The surface this binder covers is a long stretch of helices on Bm9170, a protein from the Onchocercidae family. Leucines, isoleucines, valines and phenylalanines form a greasy strip along it, with charged side chains scattered alongside. The binder is an 80-residue miniprotein that lays two helices against that strip.

Target sequence, which may be one domain of the protein: MFDEDSASEQDENKPRTLFEERKRLMQERINSVKQSMLNLRIRLRETTTEVHRIFDRVTYLQNIADQDAENLIIELEESRRIRQKKILENRILLERSKCILDESLSLLAKFEEFVINGRERQQSPSLSSALTNDNKN

Starting binder: GLSAEERRREKDRLLRELLRIVERFLRNAARDLDAPMGQIEELGVGSDDVRDDAAAVARDLVDVVRAQRRAFRAIDRASR

Predicted starting complex, target first:
Amino acid sequence: MFDEDSASEQDENKPRTLFEERKRLMQERINSVKQSMLNLRIRLRETTTEVHRIFDRVTYLQNIADQDAENLIIELEESRRIRQKKILENRILLERSKCILDESLSLLAKFEEFVINGRERQQSPSLSSALTNDNKN
Amino acid sequence: GLSAEERRREKDRLLRELLRIVERFLRNAARDLDAPMGQIEELGVGSDDVRDDAAAVARDLVDVVRAQRRAFRAIDRASR
Repeated sequence: MFDEDSASEQDENKPRTLFEERKRLMQERINSVKQSMLNLRIRLRETTTEVHRIFDRVTYLQNIADQDAENLIIELEESRRIRQKKILENRILLERSKCILDESLSLLAKFEEFVINGRERQQSPSLSSALTNDNKN
Repeated sequence: GLSAEERRREKDRLLRELLRIVERFLRNAARDLDAPMGQIEELGVGSDDVRDDAAAVARDLVDVVRAQRRAFRAIDRASR
């Protein structure tokens, strides 16, 4: 209410007060953030498409495997050593995926809470380890 | 057709590719979110103009996570 409607007539003719210039700069920053979010959405949808393609290829391979069920016994015996290594790797990857999913859900919840409520409750998660993107062999 | 060994190798390759895609996505998303989250916080997030866009980003993030879970489940089923 401090904008004082009494000054609107001259300010409409192109005068630029410090408040008008600051509002314009803030709107430009908001627009820039919106554009960055739109670009992020495009990248997210591309990632979803890539993952769906992998799912489709795995499903196709499964259908072929069902067709060769009778030959599976012999080759399963030879592949048993490789399968044991793959089972161990899949277990490790599944555990990492669960950790990644939990981190993603936590990030999503923080992002939604930050935007919807605007609270300052979000000290960055104290996670120097989470910033360390180390791998575990 | 394809031999069982060739199918096993391809499934293993797809699993490794999926993990690499997901790790790259999470690494990039965390970096790409830090700056906008800081700018939104400095701007005082009460603007409805930004809220809808941020909610849409959150939904797309959930979609990526759900797609990843589906793909890992399919690989796990294919390994039985």

All structures and effects on binding here are computed from a model's assessment of the interface, not measured. Each step makes one or more swaps in the incumbent, the best design so far, and the swaps carry forward only if the variant outranks it.

## Step 1: S47P

With S47P, binding is predicted to be comparable to that of the starting design. Binder Ser47, at the beginning of helix 2, has no consistent partner, while proline rests against target Gly118. Proline is often tolerated in a helix's first turn, which may explain the even result. The starting design remains the incumbent.

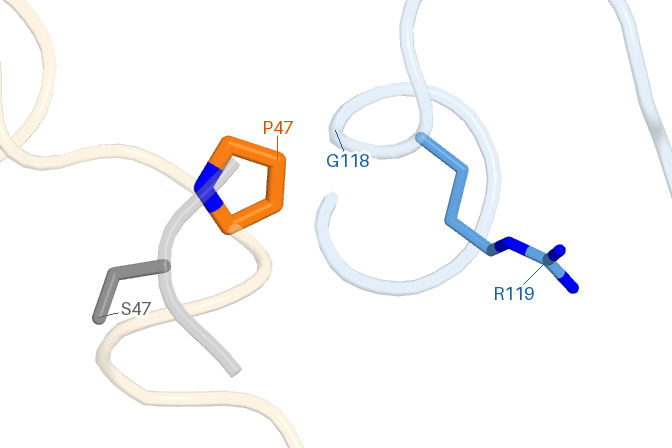
S47P near target Gly118 and Arg119, with the old binder laid onto the new pose, the old side chain gray, the new one orange and target residues blue. Throughout, dashed lines are the polar contacts of just the one model drawn; the discussion ignores those that don't recur across predictions.

## Step 2: P36I

One would expect the P36I variant to bind more tightly than the incumbent. Binder Pro36 only grazes target Val33, whereas isoleucine settles against target Ser36, Met37 and Leu40. The gain plausibly has two sources: a branched hydrocarbon covers a largely nonpolar patch, and helix 1 sheds a proline, which cannot donate a backbone hydrogen bond. P36I carries forward.

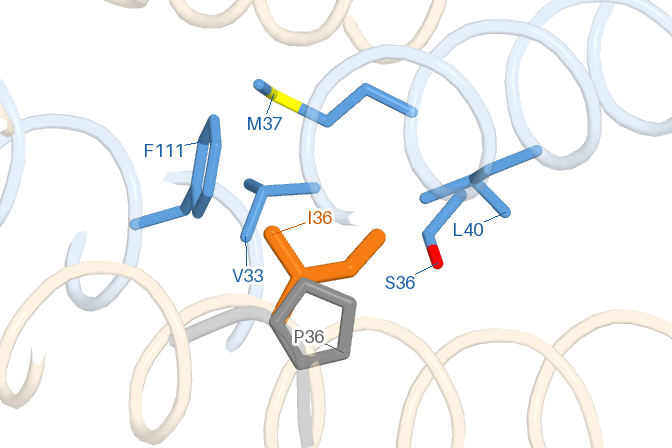
P36I with target Val33, Ser36, Met37, Leu40 and Phe111.

## Step 3: I21Y

The binder bearing I21Y is predicted to stick far worse than the incumbent. Binder Ile21 lies against target Glu50. With tyrosine there, the binder cannot be placed reliably, so there are no new contacts to read. The ring may be too bulky for the space, but that is an inference. The swap is dropped.

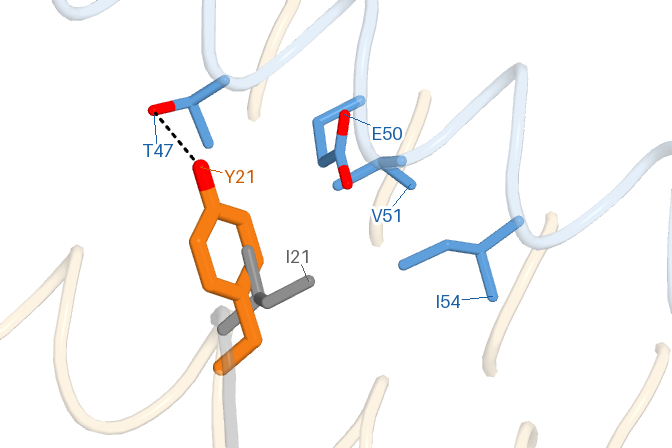
I21Y with target Thr47, Glu50, Val51 and Ile54.

## Step 4: R7V, Q68V and A71M

Apply R7V, Q68V and A71M together, and predicted binding falls sharply. In the incumbent, Arg7 forms a salt bridge with target Asp68, Gln68 hydrogen-bonds to target Ser104, and Ala71 skims target Val51 and Phe55. Valine can make neither polar link, and methionine needs more room than alanine. The variant has no trustworthy pose, and any of the three could be responsible. None is kept.

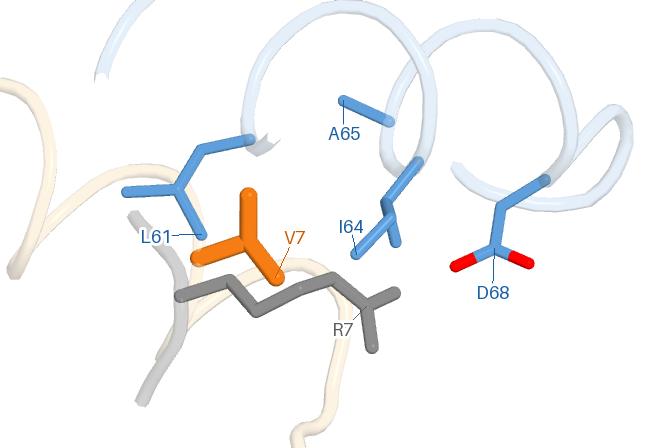
R7V with target Leu61, Ile64, Ala65 and Asp68.

## Step 5: K11I, L26R and V62R

If K11I, L26R and V62R are made, binding is predicted to be better. Binder position 11 shifts from target Leu61 and Gln62 to Val58 and Leu61, a nonpolar pair suited to isoleucine. At position 26, arginine gives up leucine's packing against target Ile100 and Ser104 but forms a salt bridge with Glu103. At 62, arginine keeps valine's contact with target Leu108 and adds a bridge to Glu112.

Each new side chain seems to match its surroundings, though the credit belongs to the group. All three carry forward.

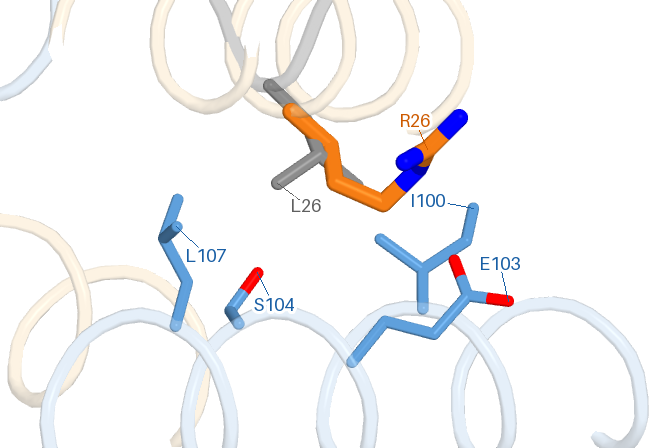
L26R with target Ile100, Glu103, Ser104 and Leu107.

## Step 6: L33F, V50K and I75K

One would expect the variant with L33F, V50K and I75K to bind far more weakly. Binder Leu33 sits against target Leu40 and Phe111, Val50 against target Lys34 and Met37, and Ile75 against target Val58. No dependable pose emerges after the swaps. The lysines may bring charge into greasy sites, one of them beside a target lysine, and the phenylalanine may crowd its neighbors. The incumbent stays.

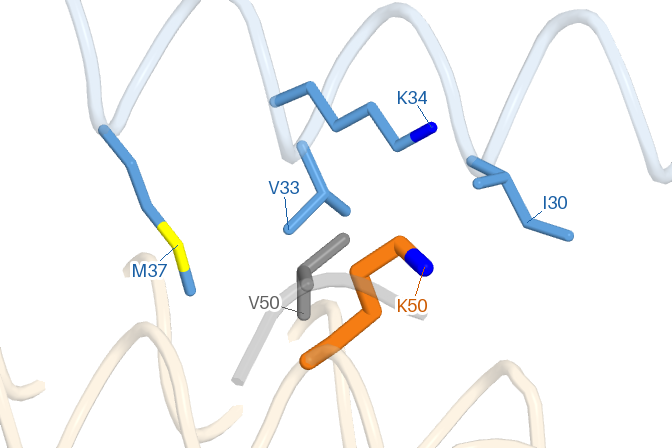
V50K with target Ile30, Val33, Lys34 and Met37.

## Step 7: L61S

The binder bearing L61S is predicted to stick about as well as the incumbent. Binder Leu61 touches target Leu44 and Leu108, and serine keeps only the latter. A small polar residue would usually be costly among leucines. Other contacts rearrange, but they do not clearly explain the tolerance. The swap is not kept.

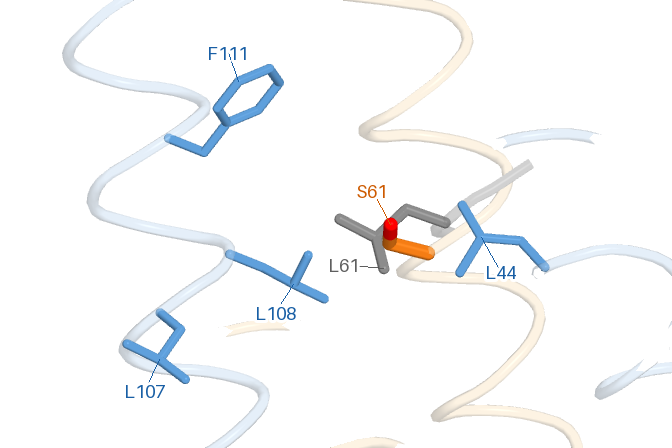
L61S with target Leu44, Leu107, Leu108 and Phe111.

## Step 8: L18F, V22W and A58I

If L18F, V22W and A58I are applied, computed binding stays roughly flat. Binder Phe18 keeps target Ile54 and trades Val51 for Ser97. The binder's Trp22 adds target Thr47 and Val51 to Ile100, and its Ile58 adds target Glu112 and Val115 to Phe111. These larger side chains reach more of the surface without improving the ranking, so the incumbent holds.

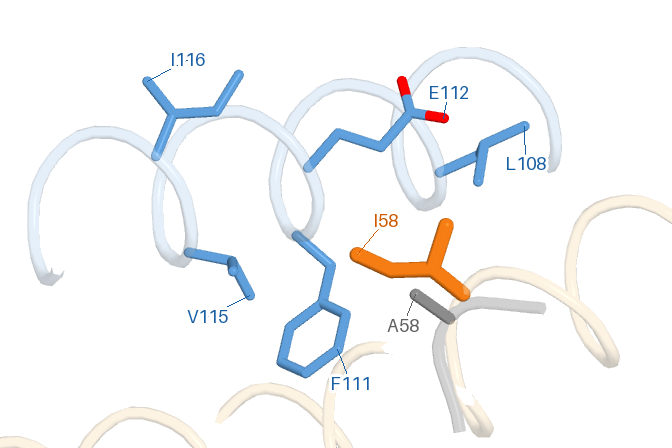
A58I with target Leu108, Phe111, Glu112, Val115 and Ile116.

## Step 9: M37V, A58W and D76V

With M37V, A58W and D76V, binding is predicted to be poorer. Binder Met37 spans target Lys110, Phe111 and Phe114, while the shorter valine reaches only Phe111. Binder Trp58 adds target Leu108 and Glu112 to Phe111, and position 76 touches target Leu94 either way. Lost reach at 37 or excess bulk at 58 could explain the decline, but neither is tested alone. All three are dropped.

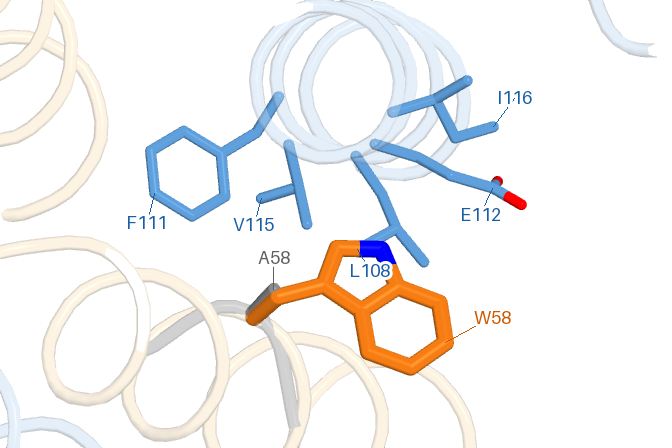
A58W with target Leu108, Phe111, Glu112, Val115 and Ile116.

## Step 10: V57A

One would expect the V57A variant to bind about as tightly as the incumbent. Alanine retains valine's contacts with target Arg41 and Phe111 but loses Met37. Binder Ile40 picks up that methionine, which may compensate. Valine stays.

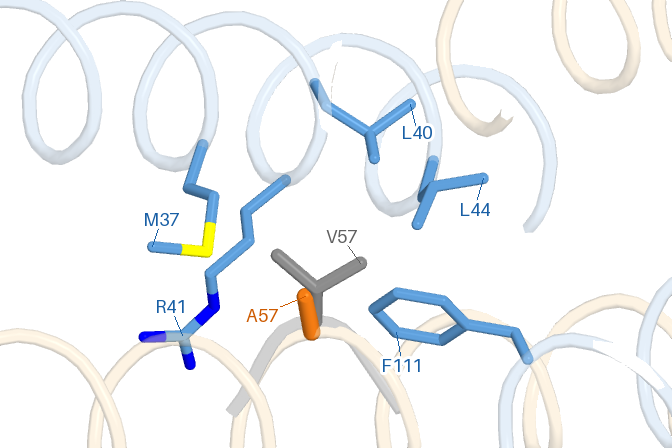
V57A with target Met37, Leu40, Arg41, Leu44 and Phe111.

## Step 11: D63E

The binder bearing D63E is predicted to hold on about as well as the incumbent. Both acids merely brush target Thr48, and no other contacts change. An extra methylene with the same charge seems to matter little at this fringe of the interface, and it is not kept.

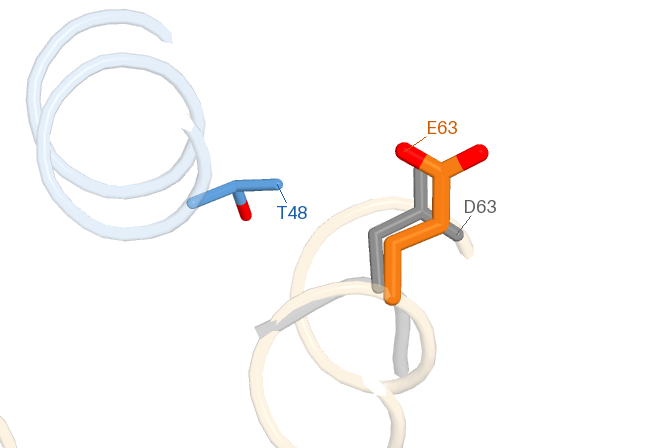
D63E with target Thr48.

## Step 12: E17R

Apply E17R, and modelled binding stays about level. Glutamate and arginine both lean on target Ile54, presumably through the hydrocarbon stretch each carries below its charged tip. That would explain why reversing the charge does so little. The incumbent is unchanged.

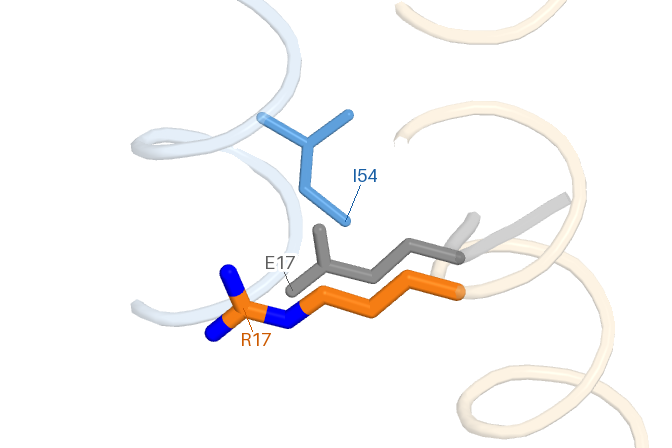
E17R with target Ile54.

## Step 13: L14K, A54I and V57L

If L14K, A54I and V57L are made, predicted binding is comparable. Binder Lys14 keeps leucine's contacts with target Ile54, Arg57 and Val58, probably using its long carbon chain. Binder Ile54 firms up alanine's glancing contacts with target Met37 and Val115, and the leucine at 57 adds target Leu40. The extra packing brings no net gain, and the set is dropped.

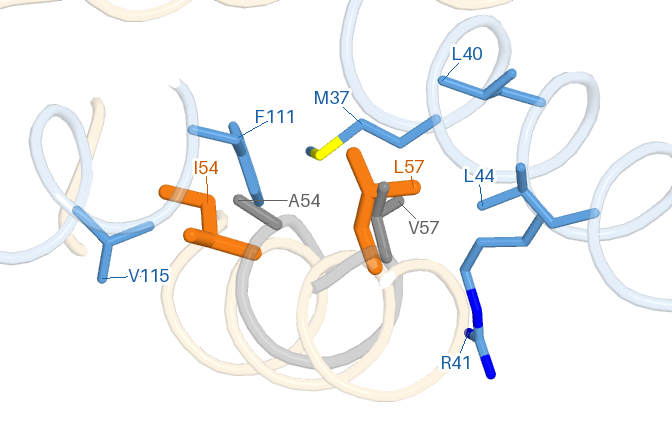
V57L and A54I with target Met37, Leu40, Arg41, Leu44, Phe111 and Val115.

## Step 14: L14I

The L14I variant is expected to bind about as tightly as the incumbent. Isoleucine meets the same target residues as leucine: Ile54, Arg57 and Val58. Together with the lysine variant, this suggests that the site accepts several shapes of carbon chain. Leucine stays.

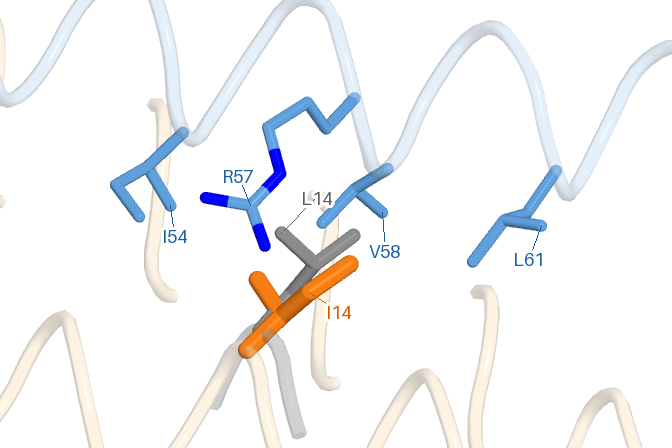
L14I with target Ile54, Arg57, Val58 and Leu61.

## Step 15: R26H, L61I and V64W

The binder bearing R26H, L61I and V64W is predicted to stick about as well as the incumbent. Binder His26 loses the salt bridge to target Glu103 but still touches it, adding Ile100 and a hydrogen bond to Ser104. Binder Ile61 keeps target Leu108 and exchanges Leu44 for Leu40. Binder Trp64 extends from target Leu44 to Thr47 and hydrogen-bonds to Thr48.

Salt bridges to target Arg96 and Lys110 disappear elsewhere, so gains and losses may cancel. Nothing carries forward.

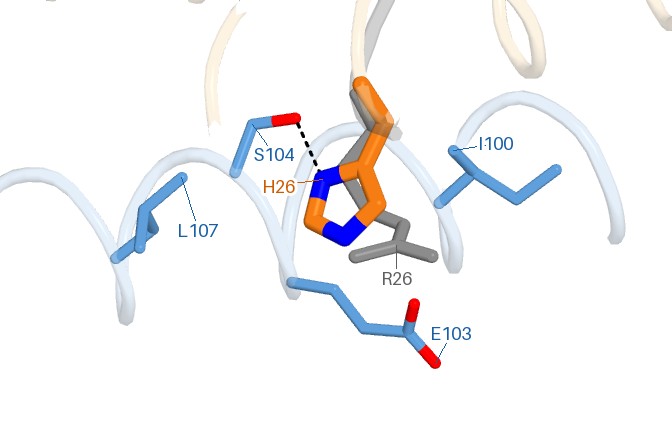
R26H with target Ile100, Glu103, Ser104 and Leu107.

## Step 16: R9Q

If R9Q is applied, computed binding stays essentially flat. Neither arginine nor glutamine makes a lasting contact with the target from this spot on helix 1, so there is probably little to gain or lose. The incumbent stands.

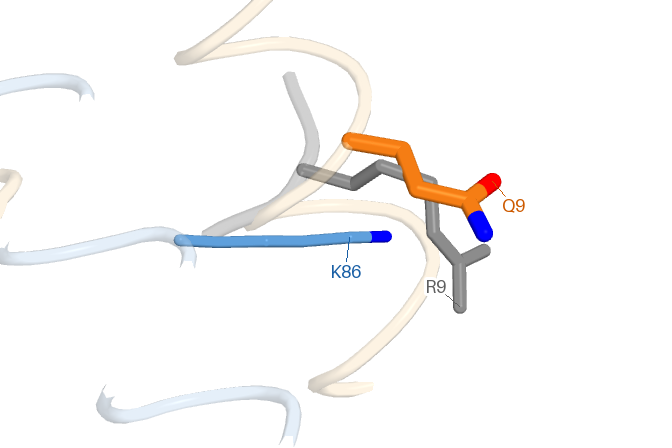
R9Q with target Lys86.

## Step 17: L61F

With L61F, binding is predicted to be better. Phenylalanine preserves leucine's contacts with target Leu44 and Leu108 and also reaches Ser104. Elsewhere, binder Val22 gains target Leu101 and binder Phe25 gains target Ser104, although a few other contacts lapse.

Serine at 61 ranks level with leucine, as does isoleucine alongside other swaps, so greasiness alone is a poor explanation. The broad aromatic ring may fill space that none of the smaller side chains fills well. L61F carries forward.

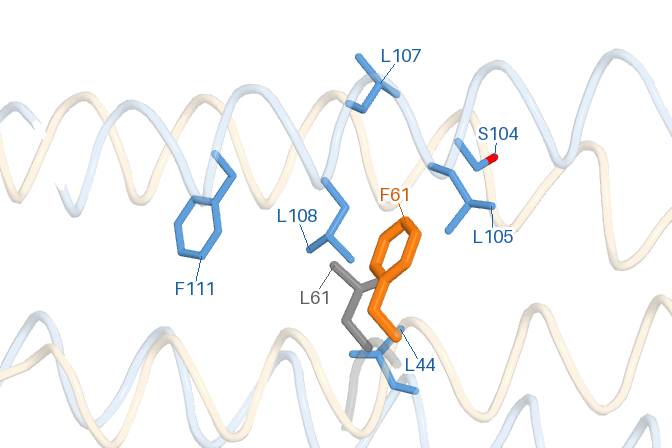
L61F with target Leu44, Ser104, Leu105, Leu107, Leu108 and Phe111.

## Step 18: D12N, F25L and D49E

One would expect the variant with D12N, F25L and D49E to bind more weakly than the incumbent. Binder Asp12 forms a salt bridge with target Lys86, while neutral asparagine only grazes target Asn90. Binder Phe25 presses against target Leu44 and Ser104, which leucine hardly reaches. Position 49 keeps target Ile30. The lost charge pair and the missing ring are both plausible causes, and this step cannot separate them. The swaps are dropped.

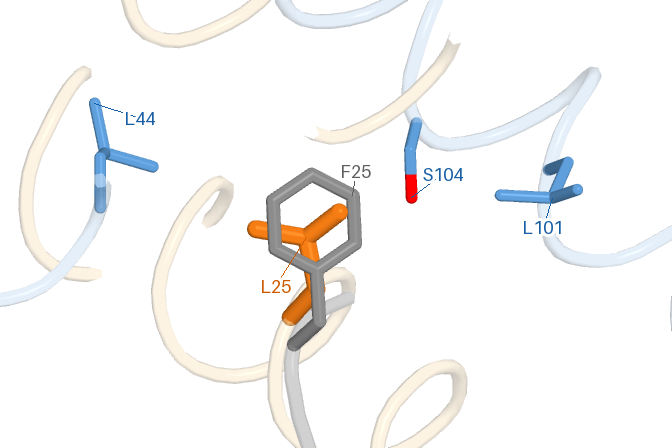
F25L with target Leu44, Leu101 and Ser104.

## What the target wants

The best design in the series comes from step 17. It carries K11I, L26R, P36I, L61F and V62R, and its predicted binding ranks far above the start, with a confidently modelled interface.

Final binder: GLSAEERRREIDRLLRELLRIVERFRRNAARDLDAIMGQIEELGVGSDDVRDDAAAVARDFRDVVRAQRRAFRAIDRASR

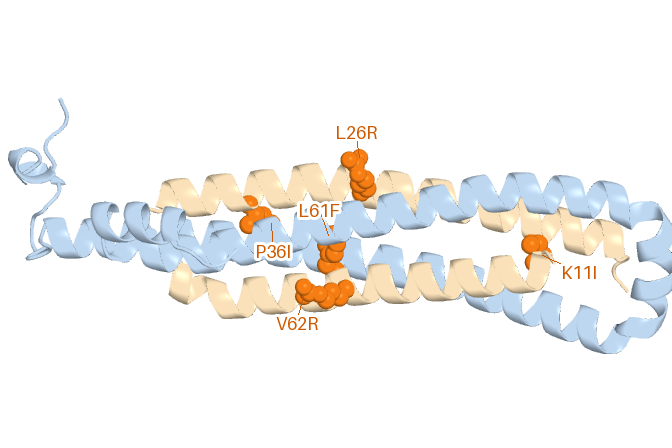
The whole final complex, with the target pale blue, the binder pale orange and side chains that differ from the start as orange spheres.

The predictions favor a long nonpolar face built from both binder helices. The clearest evidence is for isoleucine at 36, against target Met37 and Leu40, and phenylalanine at 61, against target Leu44, Ser104 and Leu108, since each helps as a single swap. The binder's Ile11, Phe25, Leu33, Met37, Val50 and Ile75 extend that face, though their support comes from grouped swaps.

Around this core, the modelled interface pairs opposite charges: binder Arg7 with target Asp68, binder Asp12 with target Lys86, and binder Arg26 and Arg62 with target Glu103 and Glu112, respectively. No pair is tested alone, and histidine at 26 is tolerated in one combination. Binder positions 9, 14, 17, 47, 57 and 63 accept the alternatives tried with little predicted effect.

The predictions argue against proline at 36 and tyrosine at 21. More tentatively, they discourage lysines at 50 and 75, shorter side chains at 25 and 37, and removing the charges at 7 and 12. Added bulk is no general remedy, and seems to pay only where its shape suits the space the target leaves.